Client: The target is the pyocin activator protein PrtN, from the Azotobacter group.

Target sequence: MTPAAQALPREGRREASTLELLRRRYGCNYITVERLLLDHLPHIGTEKHLRTEIRAGRIELPLSRLHDSARAPLIVYLSHLAAFLDRAEQDATKVA

Starting nanobody: EVQLVESGGGLVQPGGSLTLSCAASGSISGIYGAAWYRQAPGKKRELVAGIDVAGRINYMDSVKGRFTISRDNAKNSVYLQMNSLRAEDTAVYYCAAVSLELGLSNVYWGQGTLVTVSS

Predicted complex (target, then binder):
């Protein structure tokens, strides 16, 4: 039996991509690394540790500077975060 | 609604040990990270230790070698073994977990358990 897949969003978020859900949540194309750590990576906790994990290749999550200064906040674009979350969901399911 | 509940806090002398426990009060699926944080009076909350779904662990520098984070997936629980405690470890300790639900992360926090290290 096919569930009422064509009914309104009772199909859950399959009709909305992870990126679309993130854009709805934040209203922007990016978030700061501080917000990223608070909302998605509390177990990483610090920018320094996050950058270490990225350099080691253990986390695939591209980061950017908001503007052309070494003091500019680090950010993550929501398209990259969405890809990371989709991979993390697959990994969590496989380990279970 | 899921709640995290910490236990194991208390008063201990310098050099002593405590084990903190954190248990979920409901079923959480898709957990990909858990952590212990602490907050001392007048200071910002800071990460103490984190563990991910693959079992990779990180510690803040000042607790490395003294504290051990672990988890028991069967009991849906996270632990923090604290050895060689110092006065500077005095804080409220909070458990945190992050899960994926329909493509979005949800972070859960406990209420905190007080650890006091004093003579």
């Amino acid at each position: 039996m096919t569930p009422a897949a064509q009914a309104l969003p009772r199909e859950g978020r399959r009709e909305a991509s992870t990126l679309e859900l993130l854009r709805r949540r934040y209203g922007c194309n990016y978030i700061t690394v501080e917000r990223l750590l608070l909302d998605h990576l509390p177990h990483i906790g610090t920018e320094k540790h996050l950058r270490t994990e990225i350099r080691a290749g253990r986390i695939e999550l591209p980061l950017s500077r908001l503007h052309d200064s070494a003091r500019a906040p680090l950010i993550v674009y929501l398209s990259h975060l969405a890809a990371f979350l989709d991979r993390a969901e697959q990994d969590a399911t496989k380990v279970a | 609604e899921v709640q995290l509940v910490e236990s194991g806090g208390g008063l201990v002398q310098p050099g002593g040990s405590l084990t903190l426990s954190c248990a979920a009060s409901g079923s959480i699926s898709g957990i990909y990270g858990a952590a212990w944080y602490r907050q001392a009076p007048g200071k910002k909350r800071e990460l103490v230790a984190g563990i991910d779904v693959a079992g990779r662990i990180n510690y803040m520098d000042s607790v490395k070698g003294r504290f051990t984070i672990s988890r028991d997936n069967a009991k849906n629980s996270v632990y923090l073994q604290m050895n060689s405690l110092r006065a500077e470890d005095t804080a409220v300790y909070y458990c945190a977990a992050v899960s994926l639900e329909l493509g979005l992360s949800n972070v859960y926090w406990g209420q905190g358990t007080l650890v006091t290290v004093s003579s």

Consultant: The structures and binding changes discussed here are all computed predictions, not measurements.

Client: Numbering each chain sequentially, what does the binder mutation R56H do?

Consultant: Arg56, in CDR2, rests against the target's Arg58. The variant comes out ahead in the prediction and becomes the parent sequence. His56 keeps that packing and adds hydrogen bonds to target Glu53 and Arg58. The backbone of binder Tyr59 also bonds to target His49, while binder Asn58 loses its bond to the target's His43 backbone. A shorter, mostly neutral side chain probably sits more comfortably beside a positive arginine.

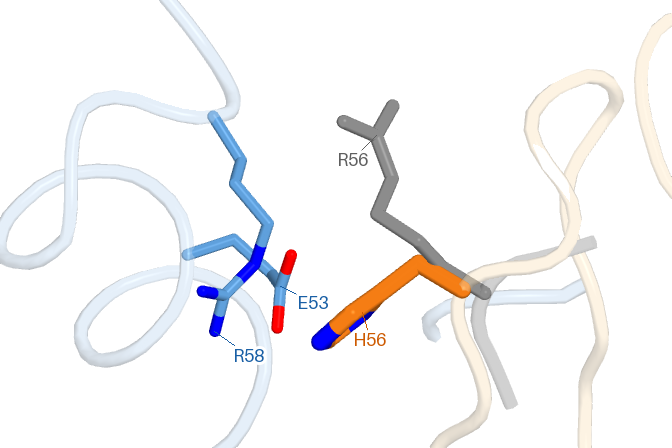
R56H beside target Glu53 and Arg58, with the old side chain gray, the new one orange and target residues blue. Only one of the repeated predictions is pictured each time, with dashes for its possible hydrogen bonds; the text counts only contacts that most of the models share.

Client: What about A35V, I51V and L100N together?

Consultant: Ala35 in CDR1 packs against target His43, which Ile51 in CDR2 only grazes. Leu100 in CDR3 lies on the target's helical Leu85, Ala88 and Glu89. This combination is predicted to impair binding severely. No reliable bound arrangement emerges, so there are no new contacts to interpret. Asparagine may be too polar for that patch, or valine may crowd His43, but the effects cannot be separated.

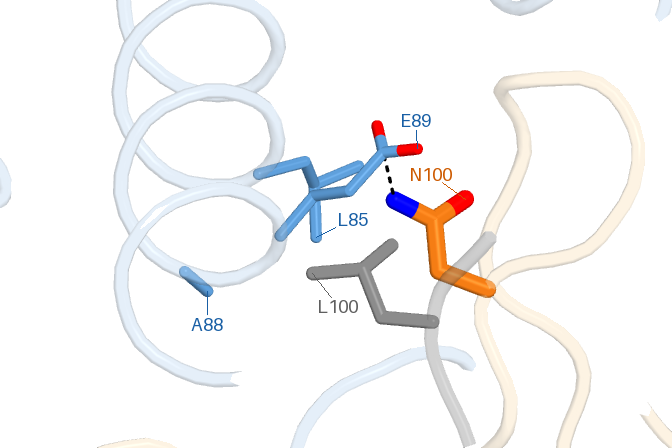
L100N with target Leu85, Ala88 and Glu89.

Client: How does V98P fare?

Consultant: Val98, in CDR3, sits against target Pro42. The variant falls far behind in the prediction. Pro98 still touches that proline, but the binder shifts: its Tyr32, Tyr37 and Leu47 lose their packing on target His43, Pro42 and Gly45, respectively. New contacts with target Arg25 and His40 do not compensate. Proline's restricted backbone may reshape the base of the loop and unseat the surrounding interface.

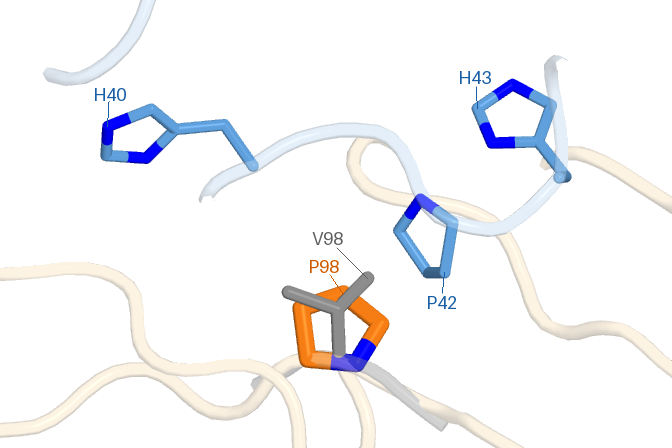
V98P with target His40, Pro42 and His43.

Client: And S105A?

Consultant: Ser105, in CDR3, packs against target His40 and hydrogen-bonds to it. Alanine is predicted to impair binding greatly. The packing survives but the bond disappears, and binder Leu100 and Val107 lose touch with target Leu85 and Asp39, respectively. The small hydroxyl seems to help hold the wider loop against the target.

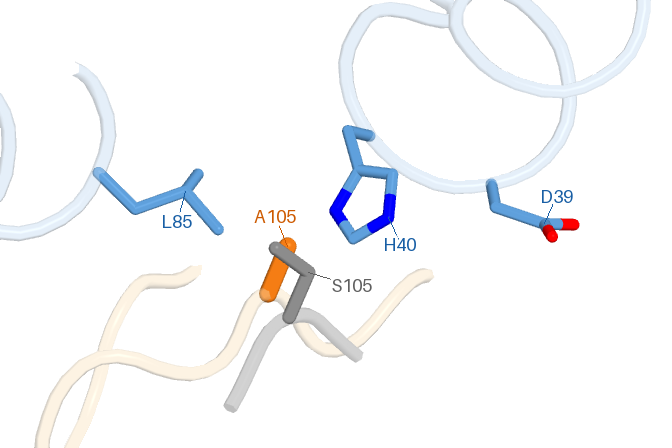
S105A with target Asp39, His40 and Leu85.

Client: What happens with G33T?

Consultant: Gly33, in CDR1, just brushes target His43. This variant comes out behind in the prediction. Thr33 does pack against His43 and hydrogen-bond to it, and other contacts appear with target Thr18, Pro42 and Ile44. However, binder Tyr32 leaves His43, binder Val53 leaves target Val95, and binder Tyr59 loses its bond to target His49. The added side chain may displace interactions worth more than those it brings.

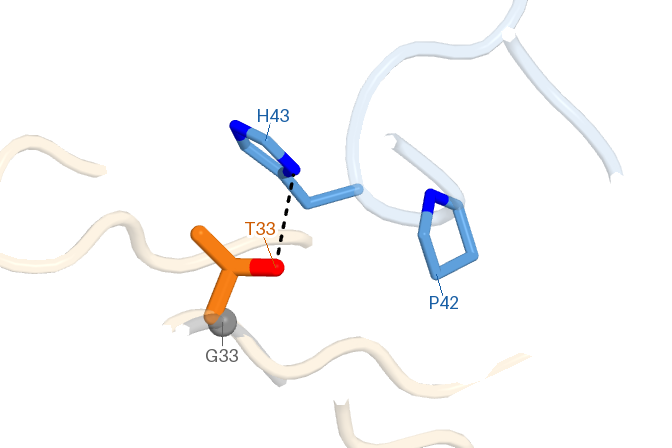
G33T with target Pro42 and His43.

Client: What does V53T change?

Consultant: Val53, in CDR2, leans on the target's Val95. The mutation is predicted to impair binding. Thr53 finds no lasting partner, and binder Tyr32 loses its packing on target Ala88. Threonine is about the size of valine, with a hydroxyl in place of a methyl, so the likely lesson is that this position prefers a nonpolar surface.

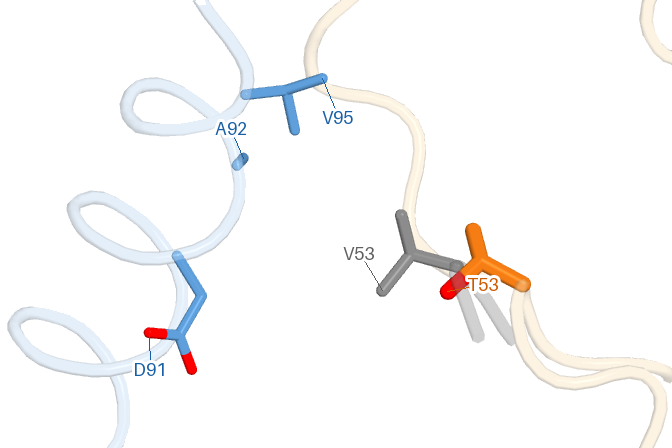
V53T with target Asp91, Ala92 and Val95.

Client: How about I51Y?

Consultant: Ile51 has only marginal contact with target His43. With tyrosine there, the design lands far behind in the prediction. Tyr51 is just as peripheral, and binder Val53 gains contact with target Ala92. Meanwhile, binder Tyr59 loses its bond to target His49, and binder Asp61 its salt bridge to target Lys48. The harm is probably indirect, with the bulky ring disturbing how CDR2 is supported.

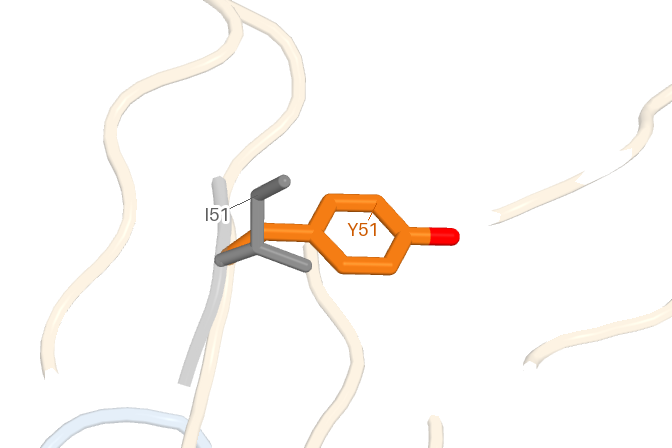
I51Y, with no target residue near enough to be drawn.

Client: What if A34M, V53L and L100V are combined?

Consultant: Ala34 in CDR1 hardly reaches target His43, Val53 meets target Val95, and Leu100 covers target Leu85, Ala88 and Glu89. Together the mutations are predicted to improve binding, and they join R56H in the parent sequence.

Leu53 now lies against target Asp91 and Ala92, Val100 keeps leucine's partners, and Met34 stays at the margin. Target His40 gains a backbone hydrogen bond from binder Tyr32 and packing from binder Val98, while binder Ser105 keeps its bond there but stops packing. The nonpolar side chains may fit better as a set, though none can take the credit alone.

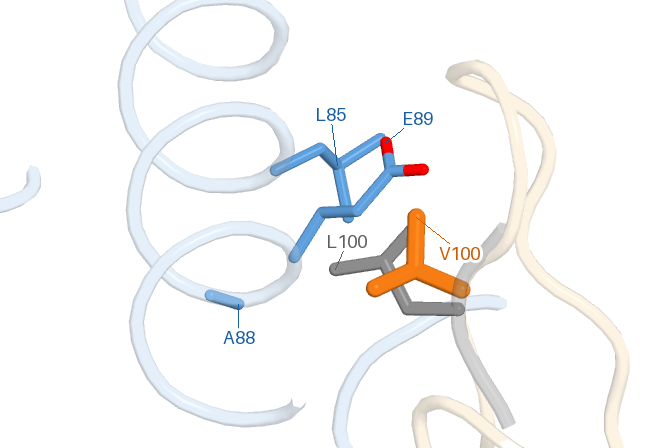
L100V with target Leu85, Ala88 and Glu89.

Client: On that parent sequence, what do Y32L, G103Y and V107F do?

Consultant: Tyr32, in CDR1, bonds to the target's His40 backbone and nestles among its His40, His43, Phe84, Leu85 and Ala88. In CDR3, the Gly103 backbone bonds to target Glu89, and Val107 touches target Asp39 and Pro42. The prediction puts this variant far behind, with no dependable placement on the target. Leucine cannot supply tyrosine's ring or hydroxyl, and the new aromatics may crowd CDR3, but either explanation is an inference.

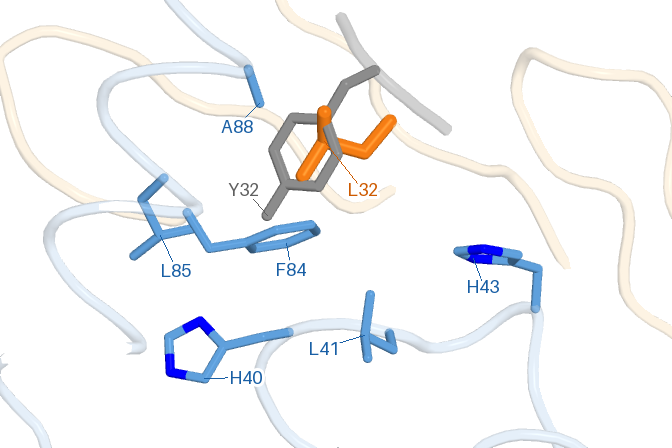
Y32L with target His40, His43, Phe84, Leu85 and Ala88.

Client: And V100Y, L104Q and S105Y?

Consultant: All are in CDR3. Val100 rests on target Leu85, Ala88 and Glu89, Leu104 has no consistent partner, and Ser105 bonds to target His40. The set is predicted to impair binding sharply. Tyr100 keeps valine's contacts and bonds to the His40 backbone, while Tyr105 packs against His40 and Leu85 without serine's bond. Binder Tyr32 loses its own bond to His40, and binder Val98 its packing there. The large rings may be competing for a site that is already well filled.

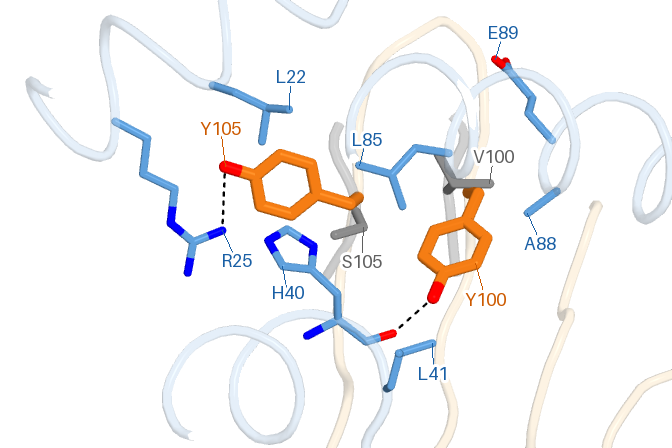
V100Y and S105Y with target residues including His40, Leu85, Ala88 and Glu89.

Client: What comes of M34P, H56Y and S105D?

Consultant: In the parent sequence, Met34 skims target His43, His56 now simply packs against target Arg58, and Ser105 bonds to target His40. This variant ends up far behind in the prediction. Each replacement preserves those contacts, and Asp105 adds packing on target His40 and Leu85. Yet binder Leu53 comes away from target Asp91 and Ala92, and binder Tyr32 from target Phe84. Proline might distort CDR1, or aspartate's charge might be unwelcome near target Asp39.

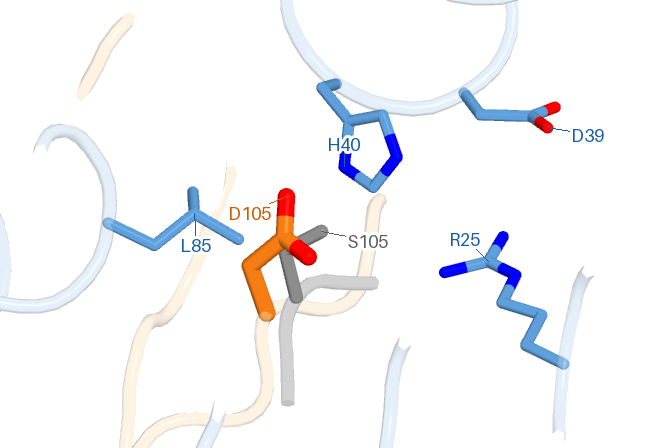
S105D with target Arg25, Asp39, His40 and Leu85.

Client: How do Y32S, L102F and S105T compare?

Consultant: Tyr32 spans the target's His40, His43 and the helix around Leu85. Leu102, in CDR3, touches target Arg13 and Arg14 and bonds through its backbone to target Glu89, while Ser105 bonds to His40. These mutations are predicted to impair binding heavily. Ser32 is left with a faint touch on His43, Phe102 loses Arg14, and Thr105 keeps the hydrogen bond. Binder Val98, Val100 and Val107 each shed some packing too. Removing the tyrosine ring is a plausible cause, though it is not isolated.

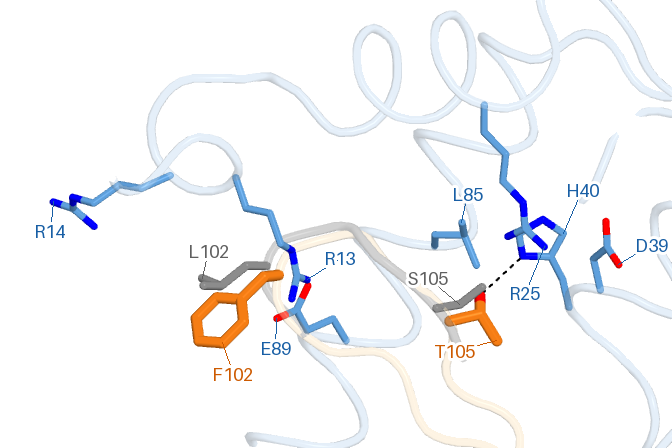
L102F and S105T with target residues including Arg13, Arg14, His40 and Glu89.

Client: What about G33L, Y59P and G103K?

Consultant: Gly33 and CDR2's Tyr59 make glancing contact with target His43 and His49, respectively, and Gly103 has its backbone bond to target Glu89. In the prediction, the variant comes out far behind. Leu33 packs against target Leu41 and His43, Pro59 has no stable contact, and Lys103 trades the Glu89 bond for packing on target Thr18 and Leu21. As with G33T, binder Tyr32 loses His43, suggesting that a side chain at position 33 gets in its way. The other mutations may add to the cost.

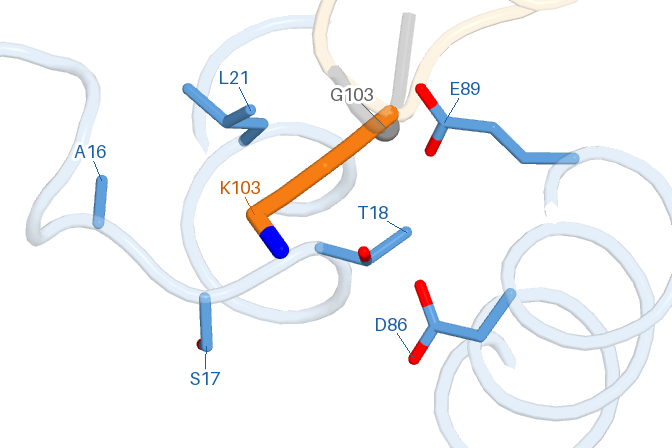
G103K with target residues including Thr18, Leu21 and Glu89.

Client: Where do I51G, L53T and S105F leave the design?

Consultant: Ile51 sits at the edge of target His43, Leu53 lies on target Asp91 and Ala92, and Ser105 bonds to target His40. The combination is predicted to impair binding drastically, and its position on the target is too uncertain to read contacts from. Threonine at 53 and loss of the hydroxyl at 105 are each unfavorable in earlier variants, so both may contribute. Glycine could also loosen CDR2.

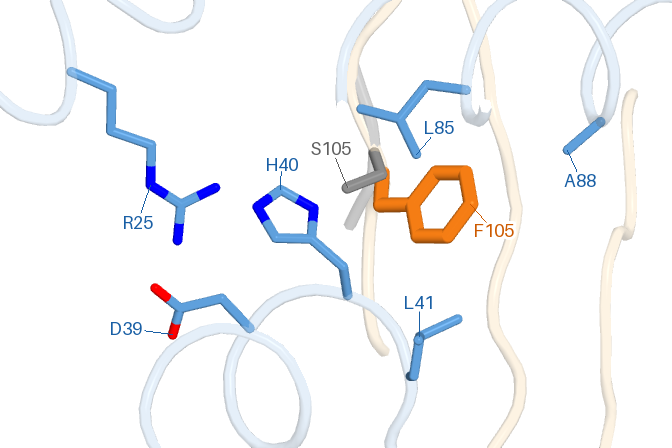
S105F with target residues including Asp39, His40 and Leu85.

Client: What is the effect of G33N, G50L and E101W?

Consultant: Gly33 and CDR2's Gly50 lightly touch target His43, and Glu101 in CDR3 scarcely meets target Glu89. This variant drops far behind in the prediction. No trustworthy complex results, so contacts cannot explain why. One possibility is that replacing both glycines takes up the room His43 needs.

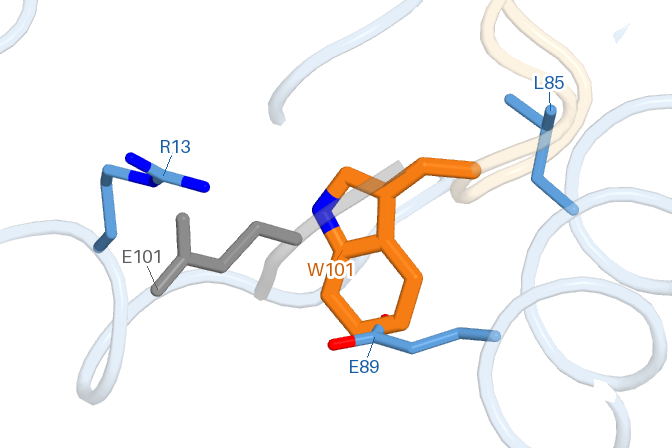
E101W laid onto the parent sequence's pose, with target Arg13, Leu85 and Glu89.

Client: And G50P alone?

Consultant: Gly50 offers target His43 only that light touch. Proline is predicted to impair binding. It packs against His43, and binder Asn58 gains a hydrogen bond to target His49, but binder Val107 loses target Asp39. The contacts do not clearly account for the outcome; proline may strain the strand leading into the CDR2 loop.

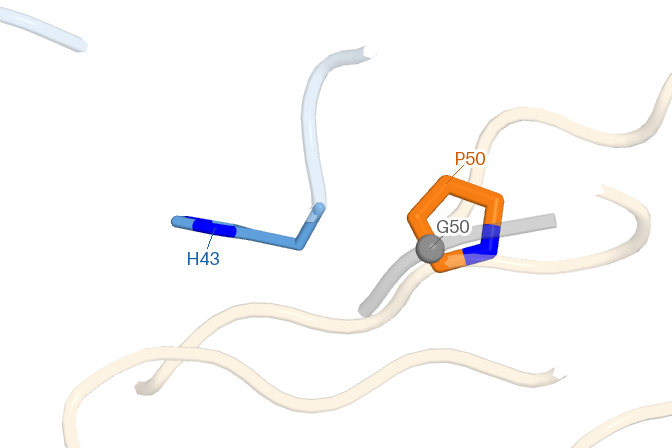
G50P with target His43.

Client: Which design is best overall?

Consultant: The one carrying A34M, V53L, R56H and L100V. It comes out far ahead of the starting nanobody in the prediction, with a confidently modelled interface.

Its sequence is: EVQLVESGGGLVQPGGSLTLSCAASGSISGIYGMAWYRQAPGKKRELVAGIDLAGHINYMDSVKGRFTISRDNAKNSVYLQMNSLRAEDTAVYYCAAVSVELGLSNVYWGQGTLVTVSS

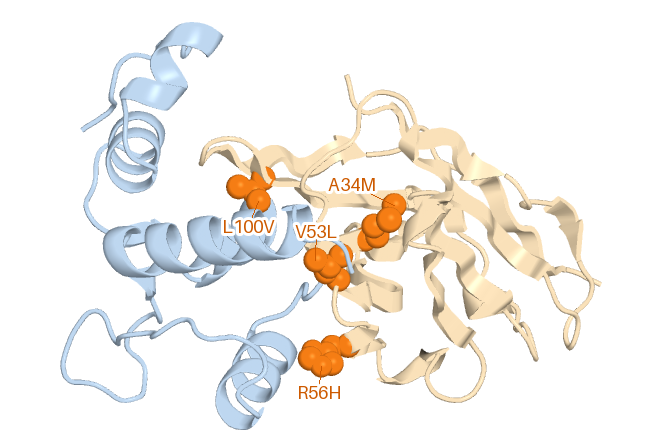
The whole final complex, with the target pale blue, the binder pale orange and side chains that differ from the start as orange spheres.

Client: So what does this target want from a binder?

Consultant: The predictions favor a binder that holds both the target's Asp39 to His43 stretch and its helical face from Phe84 to Ala92. On the binder, Tyr32 bridges them with its ring and a hydrogen bond. Ala35, Tyr37, Val98 and Val107 pack around the first stretch, and the small Ser105 bonds to target His40. Aliphatic side chains at binder positions 53 and 100 suit the helix, the backbone at 102 and 103 bonds to target Glu89, and histidine at 56 is preferred to arginine beside target Arg58.

Single mutations argue against proline at binder positions 50 or 98, threonine at 33 or 53, tyrosine at 51 and alanine at 105. Less directly, the combinations argue against shrinking Tyr32 or adding large aromatics to CDR3. Several variants gain contacts and still fall behind, so the predictions favor leaving room around target His40 and His43 and preserving the interactions already there.